A phenylalanine on a loop, near a tryptophan and a second phenylalanine, is the most distinctive residue of this site on an SGNH hydrolase-type esterase domain-containing protein from Scleractinia, the stony corals. The binder is an antibody Fv, numbered sequentially along each chain.

Target sequence, possibly a single domain: MAVRILAFGNSLTEGWCEFGTRFHPYTLKLQNLIESECKTESIDIVNRGVSGETIDEMNARLPEVLDEGGPFDIVIILGGTNDLGMRLDENGEPLFSRLRSLHELALRHSPLSVAVTVPETGYETMDGYTVVREKRLQVNALLKNFVQQCGSKMLVSDLATKLPRESLSDEDRRTLWADHLHFSPAGYDRMGEIIFEDIRHCLSKTLNA

Starting design: VH: EVQLVQSGAEVKKPGASVKVSCKASGYNILFFFTYWVRQAPGQGLEWIGEIYALEDKENFNEKFKSRATLTVDTSTSTAYLELSSLRSEDTAVYYCARNFRLDYWGQGTLVTVSS VL: DIQMTQSPSSLSASVGDRVTITCKASQNIDERLAWFQQKPGKAPKGLIYSASIRQSGVPSRFSGSGSGTDFTLTISSLQPEDFATYYCQQRYSRVRTFGQGTKVEIK

That phenylalanine is the target's Phe19, which at the outset meets both antibody chains. All structures and effects described here come from computer predictions, and none has been measured. Each mutant is made from, and compared with, the working design, the best one so far.

What happens with heavy-chain Glu55Leu and light-chain Tyr92Leu/Arg94Asn?

Prediction: The mutant is expected to bind far more weakly and is dropped. Heavy-chain Glu55 had hydrogen-bonded to the target's His180, which a leucine side chain cannot do. Light-chain Arg94 had rested against target Phe19 and Thr21, while Tyr92 only grazed Thr21. No reliable bound structure emerges, so no single substitution can be blamed.

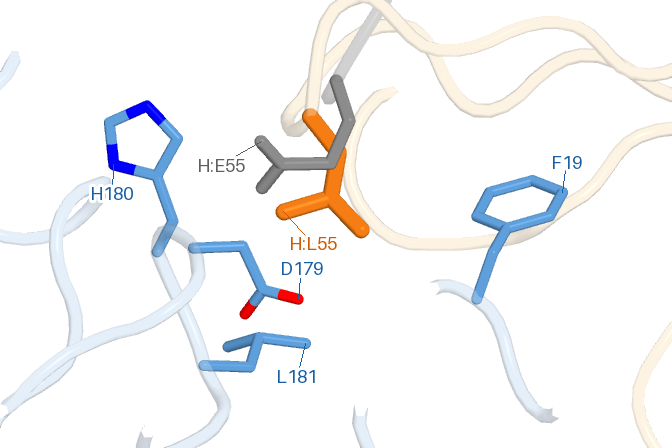
Heavy-chain Glu55Leu near target Phe19, Asp179, His180 and Leu181, with the old side chain gray, the new one orange and target residues blue. Dashes in these pictures mark polar contacts in a single prediction; the description keeps to bonds found in a majority of the models.

How does heavy-chain Phe31Val/Glu55His/Lys57Val fare?

Prediction: It is predicted to weaken binding greatly and is set aside. Heavy-chain Phe31 had lain against target Gly85 and Tyr123, Glu55 had bonded to target His180, and Lys57 had touched target Phe19. Shorter side chains and a lost carboxylate could all matter, but the mutant's placement is too uncertain to tell.

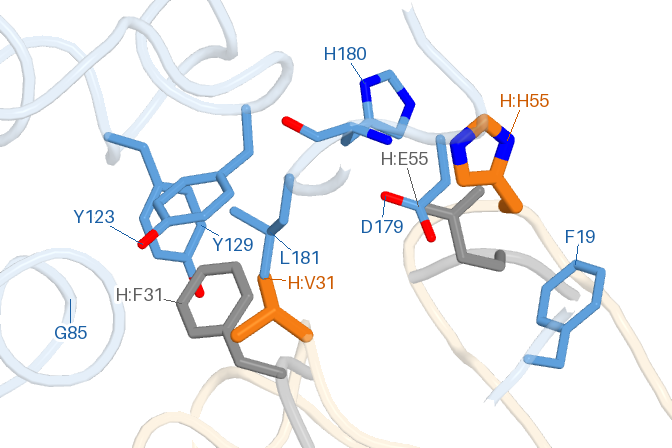
Heavy-chain Glu55His and Phe31Val with target Phe19, Gly85, Tyr123, Asp179 and His180.

What does light-chain Arg91Phe do in CDR-L3?

Prediction: This substitution is predicted to strengthen binding and joins the working design. The arginine had no consistent partner, whereas the phenylalanine meets target Phe23, suggesting that a nonpolar ring suits this aromatic patch. Heavy-chain Phe33 and Phe100 also gain contacts with target Trp16 and Gly20 respectively, and light-chain Arg54 forms a salt bridge with target Glu64.

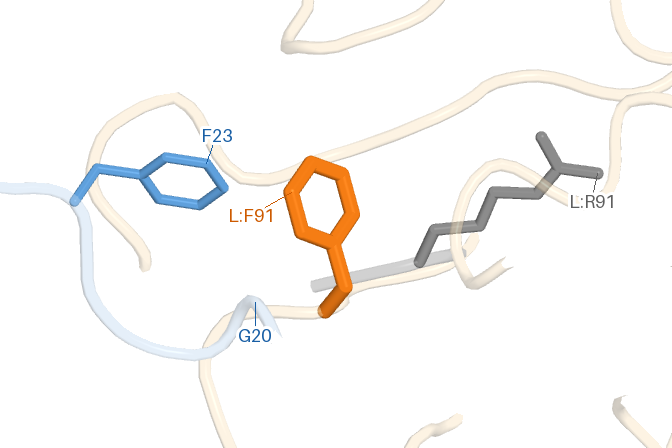
Light-chain Arg91Phe beside target Gly20 and Phe23.

What follows from heavy-chain Glu55Asp in CDR-H2?

Prediction: Computed binding is essentially unchanged, so the glutamate stays. The shorter acid keeps the hydrogen bonds to target His180 and still sits near the like-charged target Asp179. Heavy-chain Lys57 gains a salt bridge to that aspartate, while target Phe19 trades heavy-chain Tyr52 for Glu50 and Asn59.

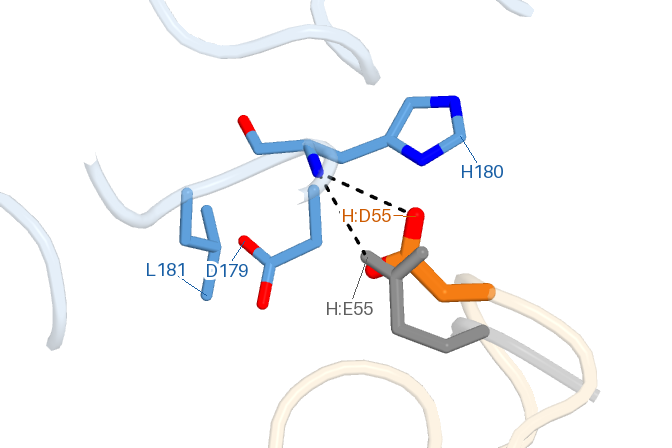
Heavy-chain Glu55Asp with target Asp179, His180 and Leu181.

And heavy-chain Lys57Tyr, in the same loop?

Prediction: The mutant is predicted to bind more tightly and becomes the working design. Both side chains touch target Phe19, so there is no new partner. A broad ring probably covers the phenylalanine better than a flexible lysine does.

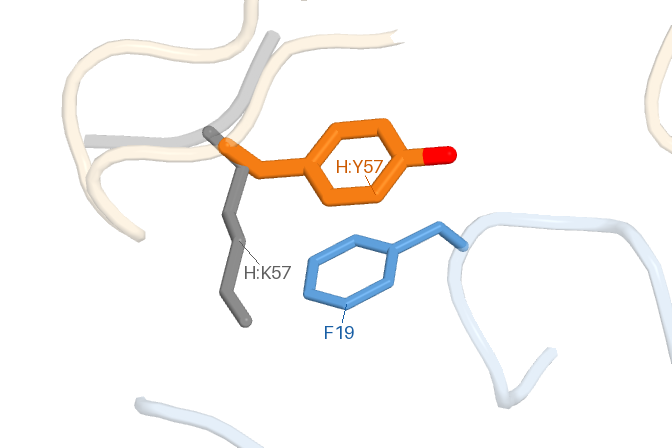
Heavy-chain Lys57Tyr next to target Phe19.

What is the effect of heavy-chain Phe100Pro in CDR-H3?

Prediction: Expected binding stays level, and the substitution is not kept. The phenylalanine had reached target Trp16, Gly20 and Phe23, while proline touches only target Ser51. The contacts do not explain why this exchange costs so little.

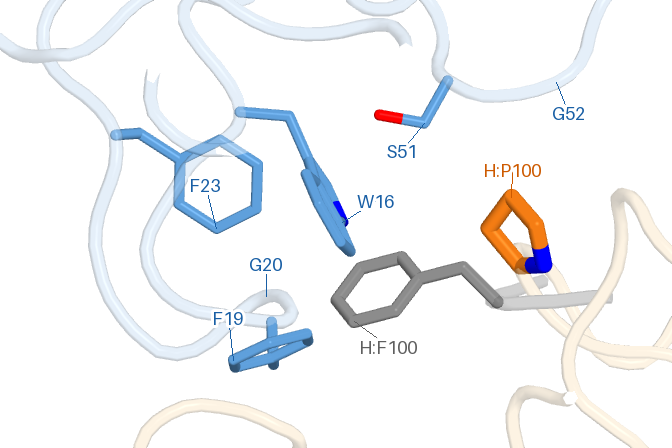
Heavy-chain Phe100Pro among target Trp16, Phe19, Gly20, Phe23, Ser51 and Gly52.

How does heavy-chain Glu55Asp behave with Tyr57 beside it?

Prediction: Here it is predicted to weaken binding and is left out. Aspartate keeps the same contacts with target Phe19, Asp179 and His180, and heavy-chain Leu54 gains one with target Tyr123, so no cause is evident. Possibly the salt bridge from heavy-chain Lys57, now unavailable, offset a cost earlier.

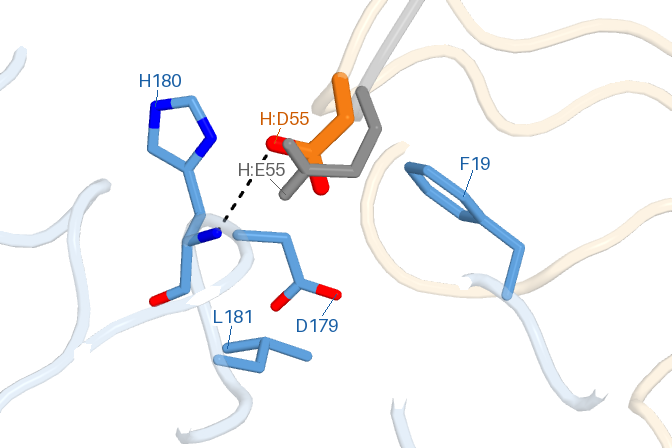
Heavy-chain Glu55Asp with target Phe19, Asp179, His180 and Leu181.

What comes of light-chain Arg32Ile in CDR-L1?

Prediction: Much weaker binding is predicted, and the arginine remains. Isoleucine still touches target Phe23 but cannot keep the salt bridge to target Glu14, and light-chain Tyr49 loses its hydrogen bond to that glutamate too. New contacts between light-chain Tyr92 and target Arg22 apparently cannot make up for this broken polar network.

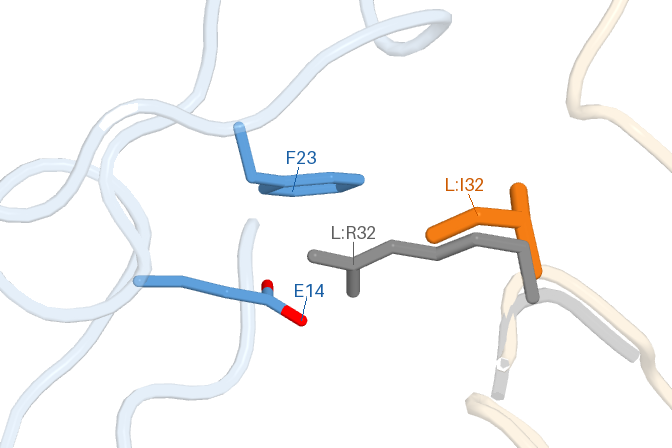
Light-chain Arg32Ile with target Glu14 and Phe23.

What about heavy-chain Phe31Tyr with light-chain Arg32Lys/Arg94Ile?

Prediction: The trio is predicted to weaken binding sharply and is discarded. Heavy-chain Phe31 had contacted target Tyr123 and Tyr129, light-chain Arg32 had paired with target Glu14, and light-chain Arg94 had touched target Thr21. Although the tyrosine keeps a ring and the lysine a charge, no dependable complex is modelled, and the cause stays open.

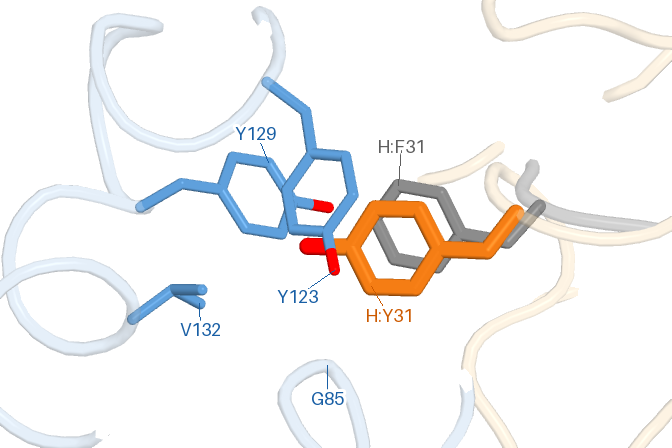
Heavy-chain Phe31Tyr near target Gly85, Tyr123, Tyr129 and Val132.

Where does heavy-chain Phe31Ile/Phe33Ala/Glu55Asp lead?

Prediction: This mutant is predicted to bind more tightly, and all three substitutions enter the working design. Heavy-chain Ile31 keeps target Tyr123 and exchanges Tyr129 for Gly85. Ala33 gives up target Trp16 and Phe19, while Asp55 retains its bonds to target His180. Heavy-chain Tyr52 now reaches target Trp16, Phe32 meets target Asn82, and Leu54 meets target Tyr123. Smaller CDR-H1 side chains may let their neighbours settle closer, but the credit belongs to the combination, since Glu55Asp alone gave no predicted gain.

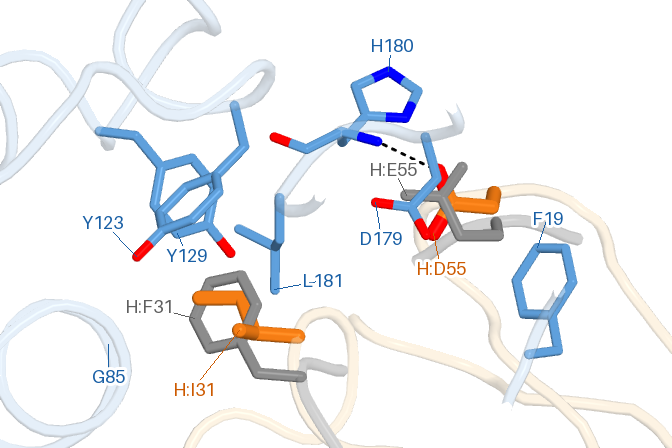
Heavy-chain Glu55Asp and Phe31Ile with target Phe19, Gly85, Tyr123, Tyr129, Asp179 and His180.

What results from heavy-chain Leu30Phe/Phe100Pro/Leu102Lys?

Prediction: Modelled binding is about the same, and none is adopted. Heavy-chain Phe30 adds target Met126 to its contact with Tyr129, and Pro100 leaves the target's aromatic patch for Ser51 and Gly52. Heavy-chain position 102 has no steady partner either way. Light-chain Arg96 gains a hydrogen bond to the target Phe19 backbone as Arg94 loses target Thr21, so gains and losses may cancel.

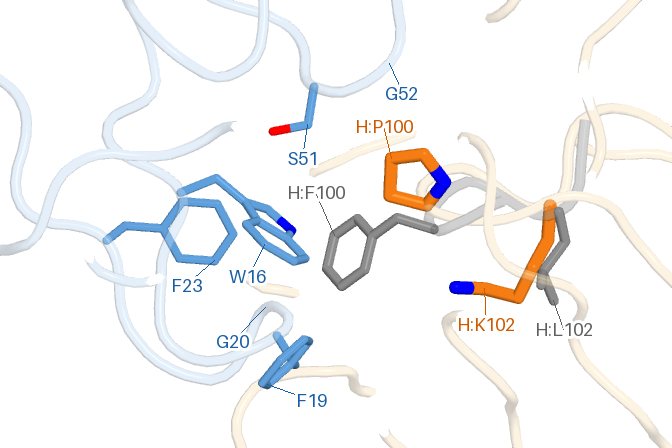
Heavy-chain Phe100Pro and Leu102Lys with target Trp16, Gly20, Phe23, Ser51 and Gly52.

What does heavy-chain Asp103Asn change?

Prediction: It is predicted to weaken binding, so the aspartate is retained. Asparagine removes a like-charge pairing with target Glu57 and only brushes that residue, which might seem helpful. However, heavy-chain Phe100 loses target Gly20 and Phe23, despite a few new contacts elsewhere. The aspartate may help hold CDR-H3 in shape.

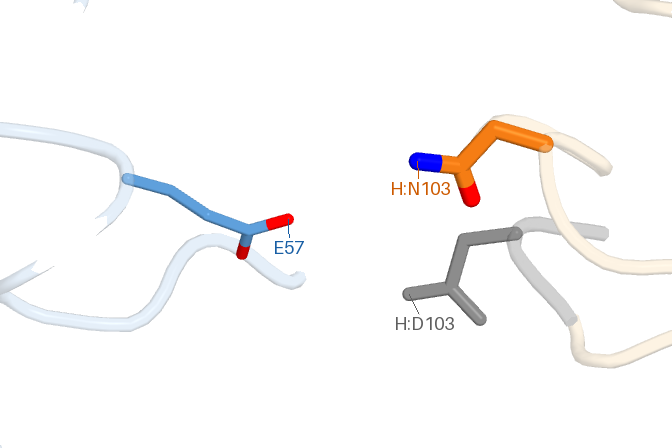
Heavy-chain Asp103Asn near target Glu57.

Does heavy-chain Glu58Thr matter?

Prediction: It makes no appreciable difference to expected binding and is not carried forward. Neither side chain consistently touches the target, which probably explains the indifference.

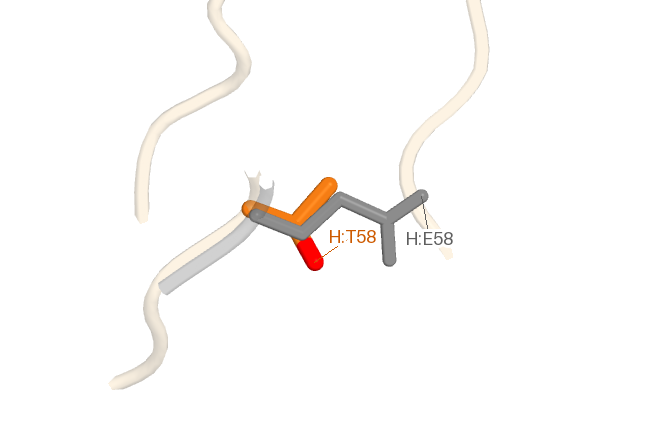
Heavy-chain Glu58Thr, with no target residue close enough to draw.

How does heavy-chain Asp55Leu turn out?

Prediction: The mutant is predicted to bind more weakly and is passed over. Leucine lies against target Trp16, Phe19 and Asp179 without charge repulsion, but forfeits the hydrogen bonds to target His180. The salt bridge between light-chain Arg32 and target Glu14 also disappears. Those polar links seem to be worth more than the relief from repulsion.

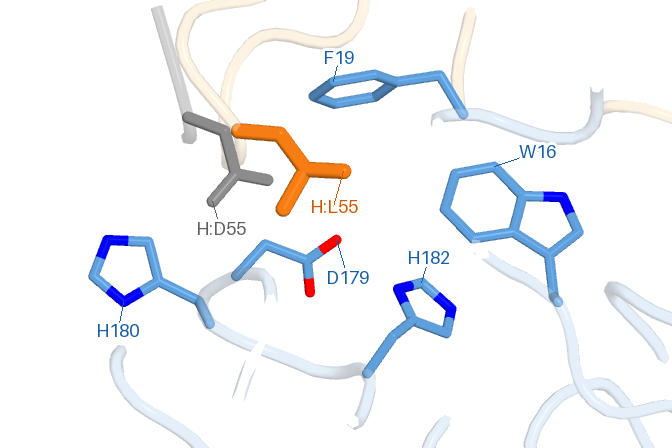
Heavy-chain Asp55Leu with target Trp16, Phe19, Asp179, His180 and His182.

What does heavy-chain Leu30Phe do by itself?

Prediction: Computed binding holds steady, and the leucine stays. The ring again adds target Met126 to the existing contact with target Tyr129, so extra surface here appears to bring little.

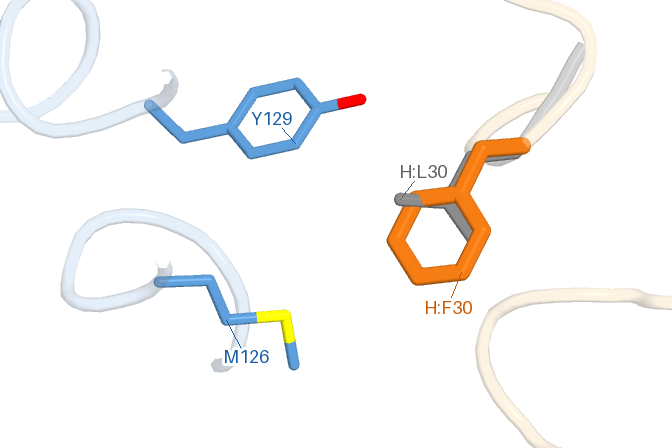
Heavy-chain Leu30Phe beside target Met126 and Tyr129.

What happens with heavy-chain Leu54Tyr?

Prediction: A large loss of binding is predicted, and the substitution is rejected. Leucine had nestled among target Tyr123, His180 and Leu181. Tyrosine keeps the first two, reaches target Met126 and hydrogen-bonds to the target Gly122 backbone, but loses Leu181. Heavy-chain Phe100 also slips from target Gly20, hinting that the larger ring shifts the antibody's seating.

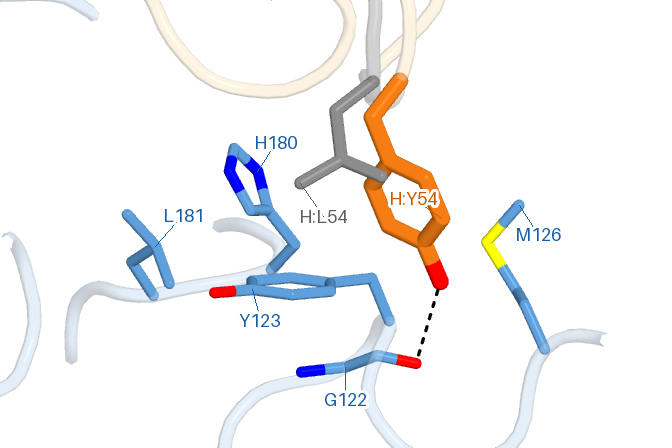
Heavy-chain Leu54Tyr among target Gly122, Tyr123, Met126, His180 and Leu181.

The best design overall carries heavy-chain Phe31Ile/Phe33Ala/Glu55Asp/Lys57Tyr and light-chain Arg91Phe. It is predicted to bind far more tightly than the starting design, with a confidently modelled interface.

Final design: VH: EVQLVQSGAEVKKPGASVKVSCKASGYNILIFATYWVRQAPGQGLEWIGEIYALDDYENFNEKFKSRATLTVDTSTSTAYLELSSLRSEDTAVYYCARNFRLDYWGQGTLVTVSS VL: DIQMTQSPSSLSASVGDRVTITCKASQNIDERLAWFQQKPGKAPKGLIYSASIRQSGVPSRFSGSGSGTDFTLTISSLQPEDFATYYCQQFYSRVRTFGQGTKVEIK

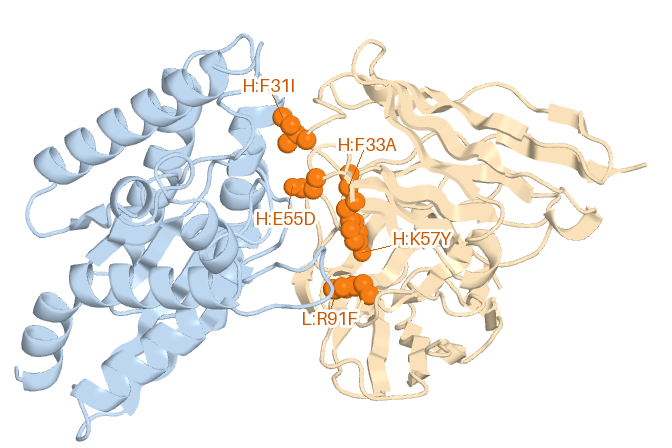
The final complex, with the target pale blue, the binder pale orange and side chains that differ from the start as orange spheres.

What, then, does this target want from a binder?

The predictions favor aromatic side chains around the target's Trp16, Phe19 and Phe23. Heavy-chain Tyr52, Tyr57 and Phe100 supply them, though proline is tolerated at 100. Phenylalanine is also preferred to arginine at light-chain 91, although its own contact is not evident in the final model. Near target Tyr123, they favor leucine at heavy-chain 54, and isoleucine at 31 as part of a set with Ala33 and Asp55.

The favored polar anchors are an acid at heavy-chain 55 for target His180, with the better length depending on its neighbours, and light-chain Arg32 for target Glu14. Heavy-chain Arg101 and light-chain Arg54 also pair with target acids, but neither was varied.

The predictions argue against tyrosine at heavy-chain 54, against replacing either polar anchor with a nonpolar residue, and against neutralizing heavy-chain 55 or 103 merely because a like charge sits nearby. The changes tried at heavy-chain 30 and 58 offer no predicted benefit.